# A minibinder against a Kushneria YcgL domain

A methionine, flanked by two more on the same strand, sits at the centre of this site on the YcgL domain-containing protein KSP9073_02626 from Kushneria. A helical minibinder of 90 residues lies against it.

Target sequence: MTPTPLLCQIYKSPRQEEMFLYVDRTRGLDVVPQALLEGFGPPQSIMMMIMTPERTLARVDTARVIEALKEKGYYLQMPPGGDARTRDQAFDVSGGADDQSA

Starting binder: SSEREELRDLADGVEEELRLLAEESETLDEVVKNDGYVEALGKSLAYVSSLFHSVEEGYRKARDFASKIKDKDKAELYLKTFDREFKKYQ

Folding the sequences together gives this model.
Amino acid sequence: MTPTPLLCQIYKSPRQEEMFLYVDRTRGLDVVPQALLEGFGPPQSIMMMIMTPERTLARVDTARVIEALKEKGYYLQMPPGGDARTRDQAFDVSGGADDQSA
Amino acid sequence: SSEREELRDLADGVEEELRLLAEESETLDEVVKNDGYVEALGKSLAYVSSLFHSVEEGYRKARDFASKIKDKDKAELYLKTFDREFKKYQ
Repeated sequence: MTPTPLLCQIYKSPRQEEMFLYVDRTRGLDVVPQALLEGFGPPQSIMMMIMTPERTLARVDTARVIEALKEKGYYLQMPPGGDARTRDQAFDVSGGADDQSA
Repeated sequence: SSEREELRDLADGVEEELRLLAEESETLDEVVKNDGYVEALGKSLAYVSSLFHSVEEGYRKARDFASKIKDKDKAELYLKTFDREFKKYQ
């Protein structure tokens, strides 16, 4: 539906550099799973952006972001260079990944 | 690349969007009907300005954008939000 702008609130993770959470501004953080927010940490509100298919983002396909915002109300952008491996190395019980530490 | 480079890319997007809104008065009029959107625009410019603009430049940009908002109450809300948030970063 093109007549209604898709307003996206962008949050930065205090826990992980280059990890961003895009949220449909009209739906807000309530749609984001609590388990995701626990891993993400307290979201730091940084910017709002009108999301259109023409927008070029450096690290993520805008079409994927728009689809996720429409479907779930949020999109999690992982750090560059291997999002699955980066998540697996997040911590152990002392401060890294629980099963993927070095 | 660093988080600062990613923030620069996002900030460029925000500033371009503000420019487009300032040029398309009907779109801006629609967006500012919602106070939450007005506040979000002010917070966005405050954060961008805290990273990439001098204090003088940040306030100038905020006032320039506010001048495009026809509704005086909404323009005031935008500026108050910008001022409050921008001061937090200083």

All structures and shifts in binding described here are computed, and none has been checked by measurement. Each step changes the parent, meaning the best binder so far.

## Helix 2 and the start of helix 1

Step 1. Binding-wise, would T27L be worth ordering?

Prediction: Yes, it improves binding. In binder helix 2, Thr27 has no lasting contact with the target, whereas Leu27 reaches target Ile50. The longer, nonpolar side chain probably helps cover that hydrophobic surface, though contacts also shift elsewhere. T27L is carried forward.

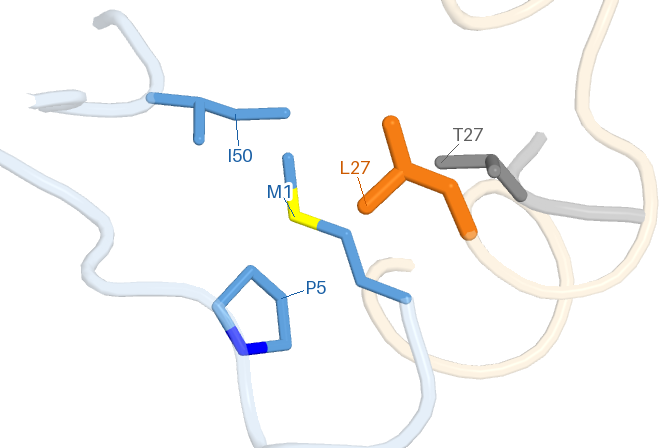
T27L with target Met1, Pro5 and Ile50, showing the old side chain in gray, the new in orange and target residues in blue. In every panel, a dashed line is a polar contact in that particular model; the text goes by what most predictions agree on, which may be fewer bonds.

Step 2. Is the variant with E6I and E24N predicted to be the better binder?

Prediction: Yes, by a large margin. In helix 1, binder Glu6 lies against target Phe20, forms a salt bridge with Arg59 and hydrogen-bonds to Gln77. Ile6 gives up those polar links and rests against target Glu18, Phe20 and Arg59, while binder Val31 gains contact with target Ile50. Loop position 24 makes no steady contact in either form. A hydrophobic neighbour plausibly suits the aromatic ring better than a carboxylate does, but neither change is tested alone. Both are carried forward.

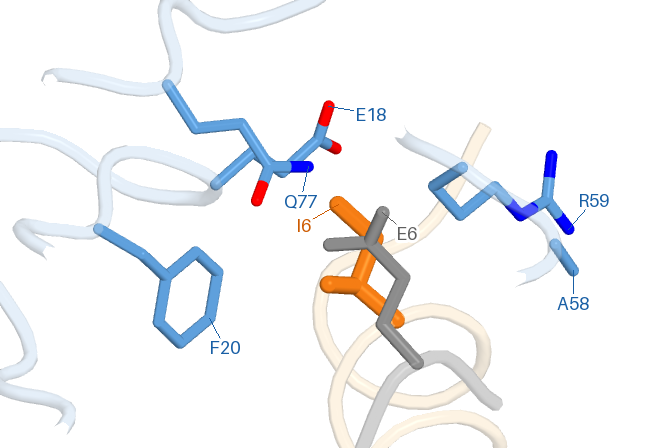
E6I with target Glu18, Phe20, Arg59 and Gln77.

Step 3. What is the expected effect of S2E on binding?

Prediction: It should diminish binding. Binder Ser2, ahead of helix 1, only grazes target Glu18. Glu2 makes a backbone hydrogen bond to that residue and meets target Pro80, while binder Val31 loses target Ile50. Placing one acid near another may cost more than the new contacts return. The parent stays.

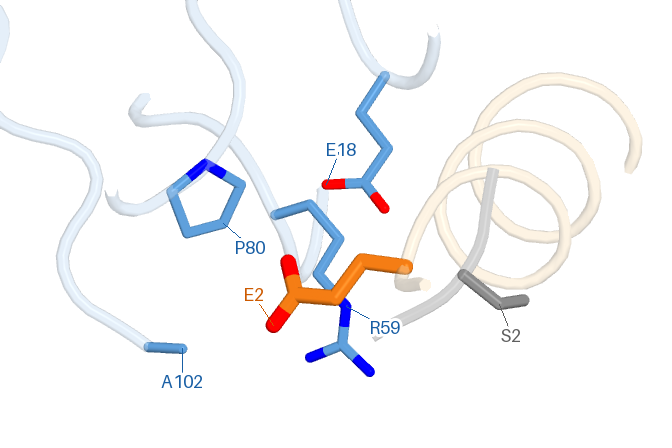
S2E with target Glu18, Arg59 and Pro80.

Step 4. Is E3H predicted to strengthen or weaken binding?

Prediction: It weakens binding. Binder Glu3 in helix 1 forms a salt bridge with target Lys12 and a hydrogen bond to the backbone of target Glu18. His3 merely brushes this region, probably because a largely neutral ring cannot replace the carboxylate in those links. Glu3 is retained.

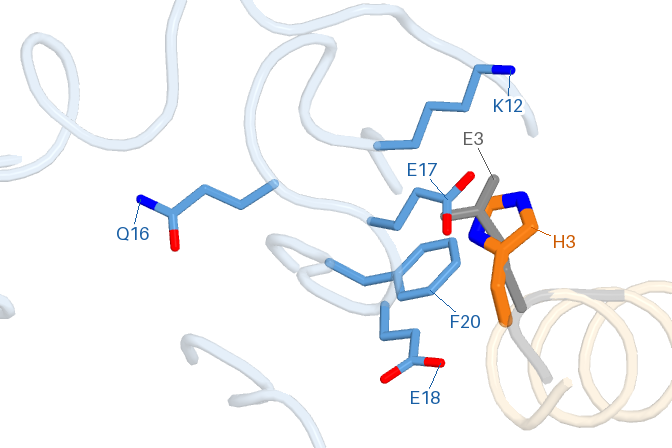
E3H with target Lys12, Glu17, Glu18 and Phe20.

## The methionine strand and its borders

Step 5. Is modelled binding worse or better with E17T?

Prediction: Better. In helix 1, binder Thr17 keeps the glutamate's contacts with target Met49 and Ile50, including the hydrogen bond to the Ile50 backbone, but loses the salt bridge to target Arg55. Among other shifts, binder Leu41 gains contact with target Met48. A compact, uncharged side chain may fit this hydrophobic stretch more comfortably. E17T joins the parent.

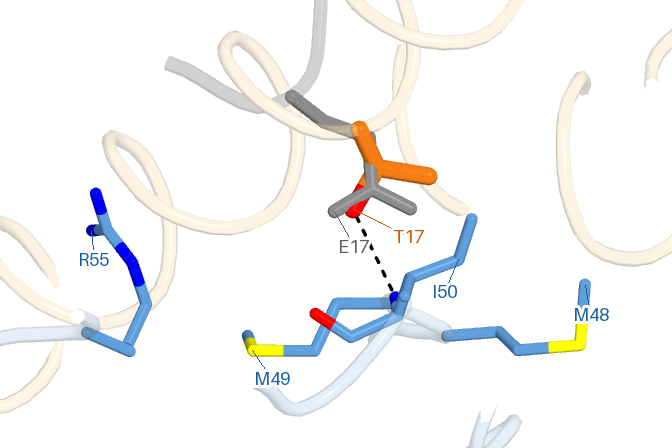
E17T with target Met49, Ile50 and Arg55.

Step 6. How would V14F with G36E change engagement with the target?

Prediction: Engagement stays about the same. Binder Val14 in helix 1 sits against target Met47, while the larger Phe14 only skims Met47, Met48 and Met49. In helix 3, binder position 36 grazes target Arg25 as either glycine or glutamate. The added bulk seems to buy no closer fit, and neither change is kept.

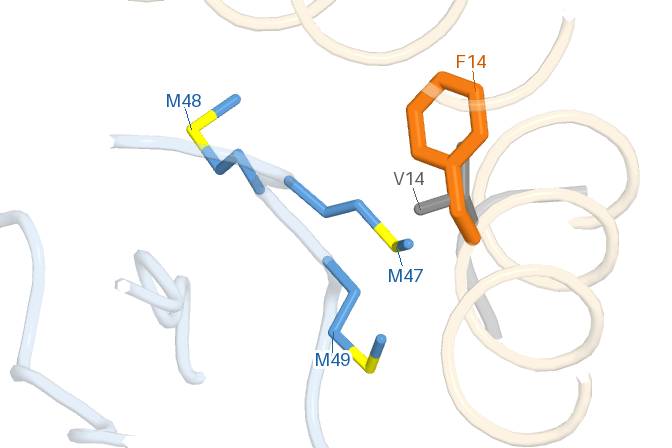
V14F with target Met47, Met48 and Met49.

Step 7. Would ordering S2R pay off in binding?

Prediction: Not really; binding is about unchanged. Where serine hardly reaches the target, binder Arg2 forms a salt bridge with target Glu18, but it also approaches the positive target Arg59. Attraction and repulsion may cancel. Neither charge tried here improves on Ser2, which stays.

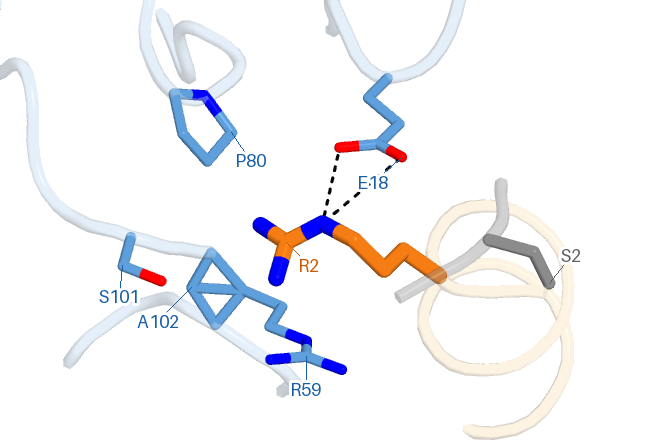
S2R with target Glu18, Arg59 and Pro80.

Step 8. Is the variant with V31I and K43A predicted to bind better?

Prediction: No, it is comparable. In helix 2, binder Ile31 reaches target Leu7, whereas Val31 has no steady partner in this parent. In helix 3, binder Lys43 leans on target Ser45, and Ala43 exchanges that for a faint touch on Ile46. A gain may offset a loss, or both may matter little. The parent stays.

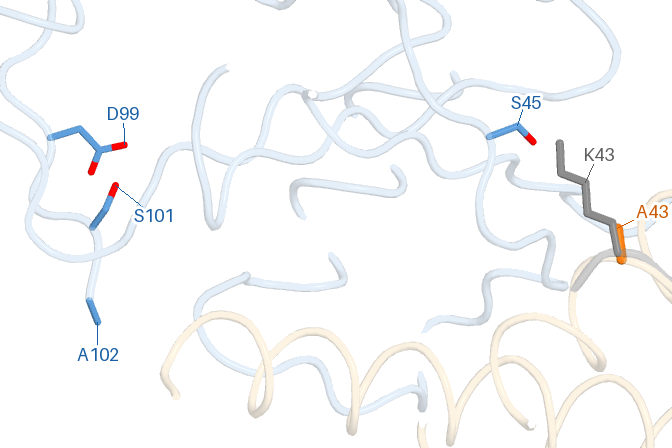
K43A with target Ser45, Asp99, Ser101 and Ala102.

Step 9. What effect on binding is expected from E39R with K43T?

Prediction: Essentially none. Binder position 39 in helix 3 finds no regular partner with either charge. Binder Thr43, like alanine, gives up target Ser45 and grazes Ile46, suggesting that the lysine's contact is dispensable. Neither change is kept.

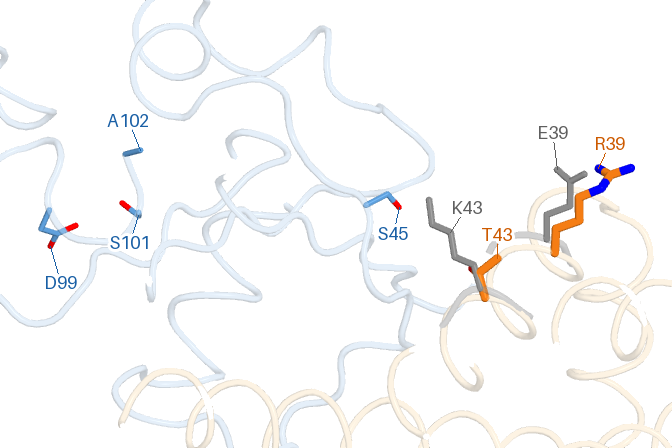
K43T and E39R with target Ser45, Asp99, Ser101 and Ala102.

Step 10. Is T17S predicted to strengthen or weaken binding?

Prediction: Neither; binding stays about level. Binder Ser17 preserves the contacts with target Met49 and Ile50 and the bond to the Ile50 backbone. Threonine's methyl group therefore seems unnecessary, consistent with a preference for a small, neutral, polar residue. The parent keeps Thr17.

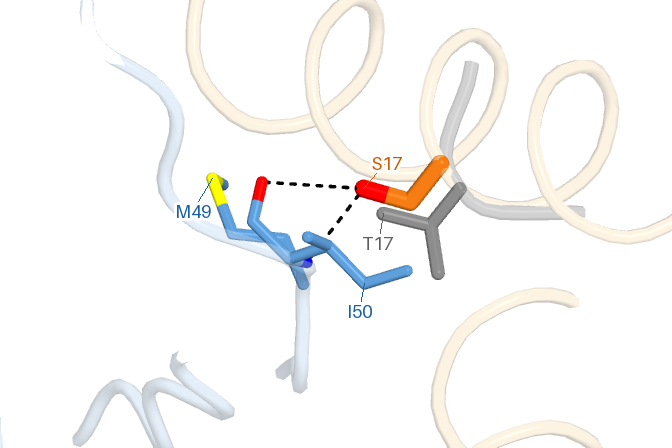
T17S with target Met49 and Ile50.

## The facing surfaces of helices 1 and 3

Step 11. Is computed binding worse or better with L7V and A40L?

Prediction: Far worse. Binder position 7 in helix 1 still meets target Phe20 as valine. In helix 3, binder Ala40 rests on target Met48, and Leu40 also reaches Gln9 and Arg25. However, binder Lys43 and Val48 lose target Ser45 and Met47, respectively. The leucine may wedge helix 3 away, although the shorter valine could also be responsible. Both changes are dropped.

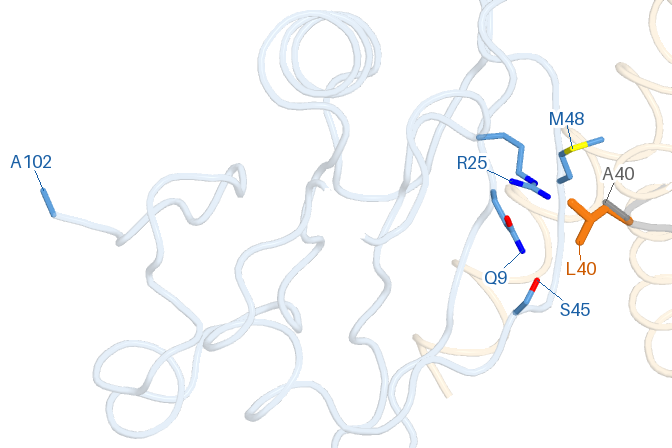
A40L with target Gln9, Arg25 and Met48.

Step 12. How would S44W change engagement with the target?

Prediction: It weakens engagement greatly. Binder Ser44 in helix 3 nestles against target Met47 and hydrogen-bonds to the backbone of Met48. The variant cannot be placed reliably, so its contacts are unknown. Tryptophan is probably too large for such a close approach, and it lacks serine's hydroxyl. Ser44 stays.

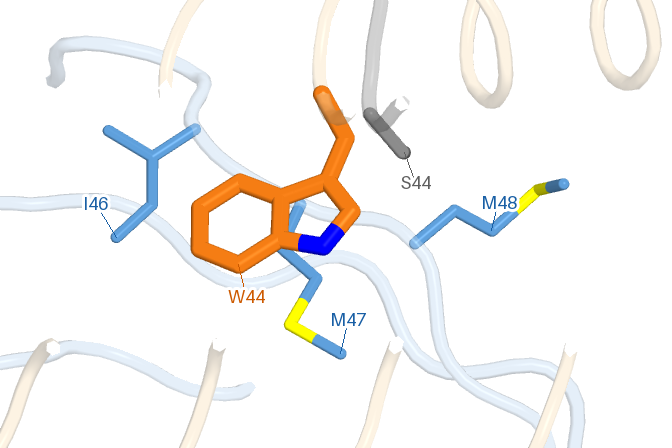
S44W with target Ile46, Met47 and Met48.

Step 13. As far as binding goes, is E16W worth ordering?

Prediction: Not particularly; binding is much the same. Binder Glu16 in helix 1 just reaches target Arg55, while Trp16 lies against it. Aromatic rings can pair favourably with arginine, but this contact brings no evident net benefit. The parent stays.

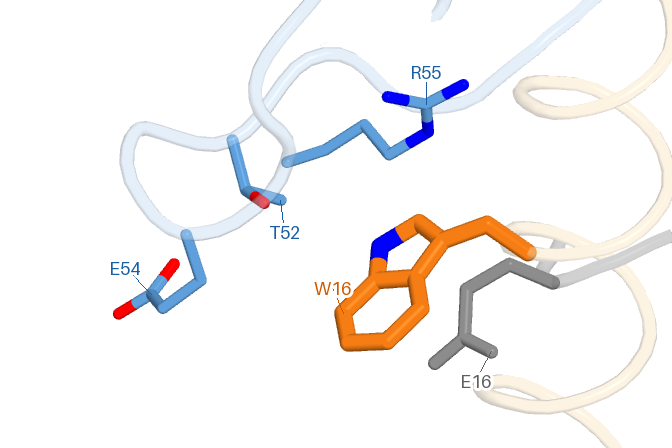
E16W with target Thr52, Glu54 and Arg55.

Step 14. Is the L7M variant predicted to be the better binder?

Prediction: No, it is comparable. Binder Met7 keeps leucine's contact with target Phe20 and extends to Lys12 and Ile46. Either hydrophobic side chain appears to cover the ring adequately, so the binder keeps Leu7.

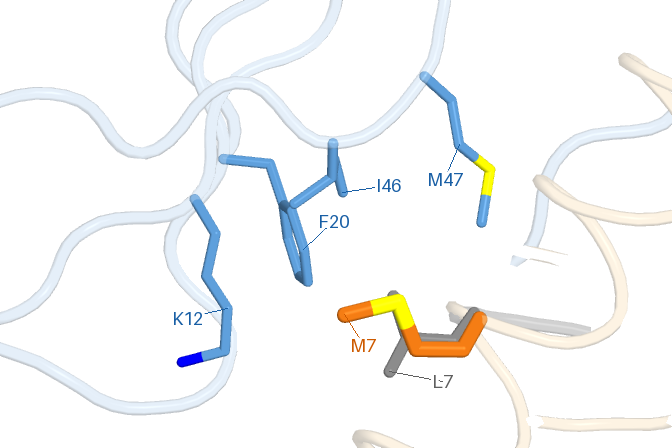
L7M with target Lys12, Phe20 and Ile46.

## The periphery and the central strand

Step 15. What is S25P expected to do to binding?

Prediction: It should have no appreciable effect. Binder position 25 has no lasting target contact as serine or proline. Proline often disrupts helices, but its place at the start of helix 2 may make it tolerable. The change is not kept.

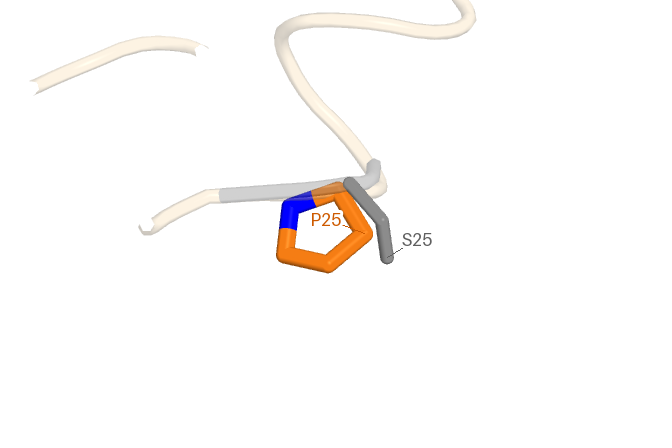
S25P, with no target residue near enough to be drawn.

Step 16. Are V14F and K43A together predicted to strengthen or weaken binding?

Prediction: Neither; binding is about the same. Binder Phe14 again trades valine's contact with target Met47 for light touches along the methionines, and binder Ala43 loses target Ser45. Both changes appear tolerated, as in their earlier pairings. The parent stays.

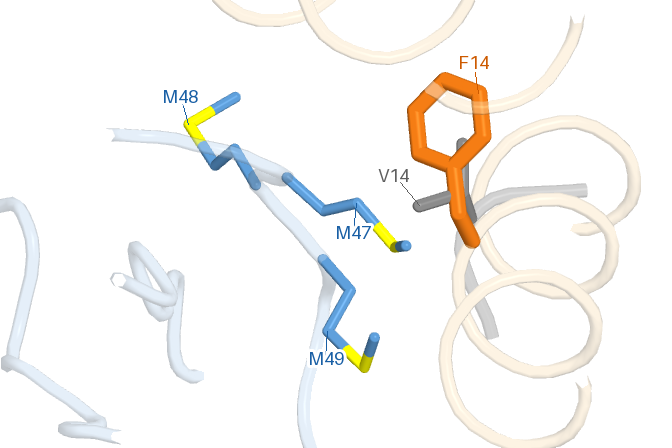
V14F beside target Met47, Met48 and Met49.

Step 17. Is modelled binding worse or better with E16M and S44E?

Prediction: Far worse. In the parent, binder Glu16 grazes target Arg55, and binder Ser44 bonds to the backbone of target Met48. The variant has no trustworthy modelled arrangement to compare. Since position 16 tolerates tryptophan and position 44 does not, suspicion falls on the larger, charged Glu44, though this pair cannot establish that. Neither change is kept.

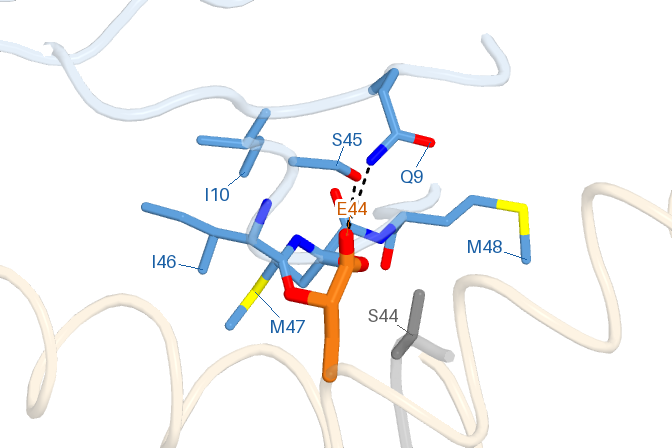
S44E with target Gln9, Ile46, Met47 and Met48.

## The whole interface

The best design comes from step 5 and carries E6I, E17T, E24N and T27L. It is predicted to bind far better than the start, and its interface is modelled with confidence.

Final binder: SSEREILRDLADGVEETLRLLAENSELLDEVVKNDGYVEALGKSLAYVSSLFHSVEEGYRKARDFASKIKDKDKAELYLKTFDREFKKYQ

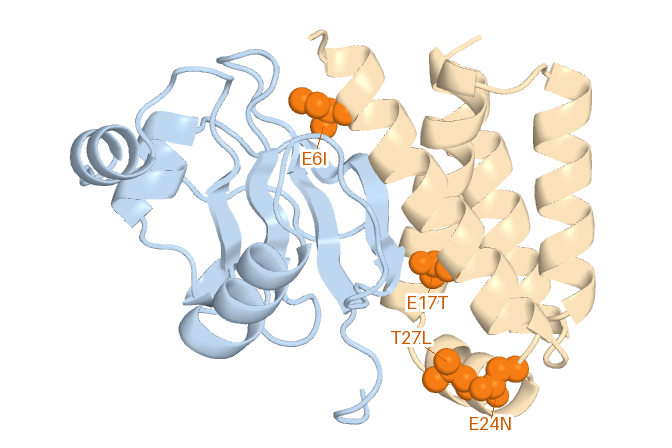
The final complex, with the target in pale blue, the binder in pale orange and side chains that differ from the start as orange spheres.

The predictions favor a hydrophobic face over the target's methionines. Binder Leu10, Val14, Tyr47 and Val48 cover target Met47, while binder Tyr37, Ala40 and Leu41 cover target Met48. Nonpolar residues also suit the flanks: binder Ile6 and Leu7 meet target Phe20, and binder Leu21 meets target Ile50. Binder Leu27, first modelled against Ile50, rests on target Pro5 in the final complex.

The favored polar anchors are glutamate at binder position 3 for target Lys12, threonine or serine at 17 for the target's Ile50 backbone, and serine at 44 for its Met48 backbone. Binder positions 16, 25, 39 and 43 appear more forgiving.

The predictions argue against glutamate at binder position 2, histidine at 3, the pairing of L7V with A40L, and a bulky or, less certainly, charged residue at 44.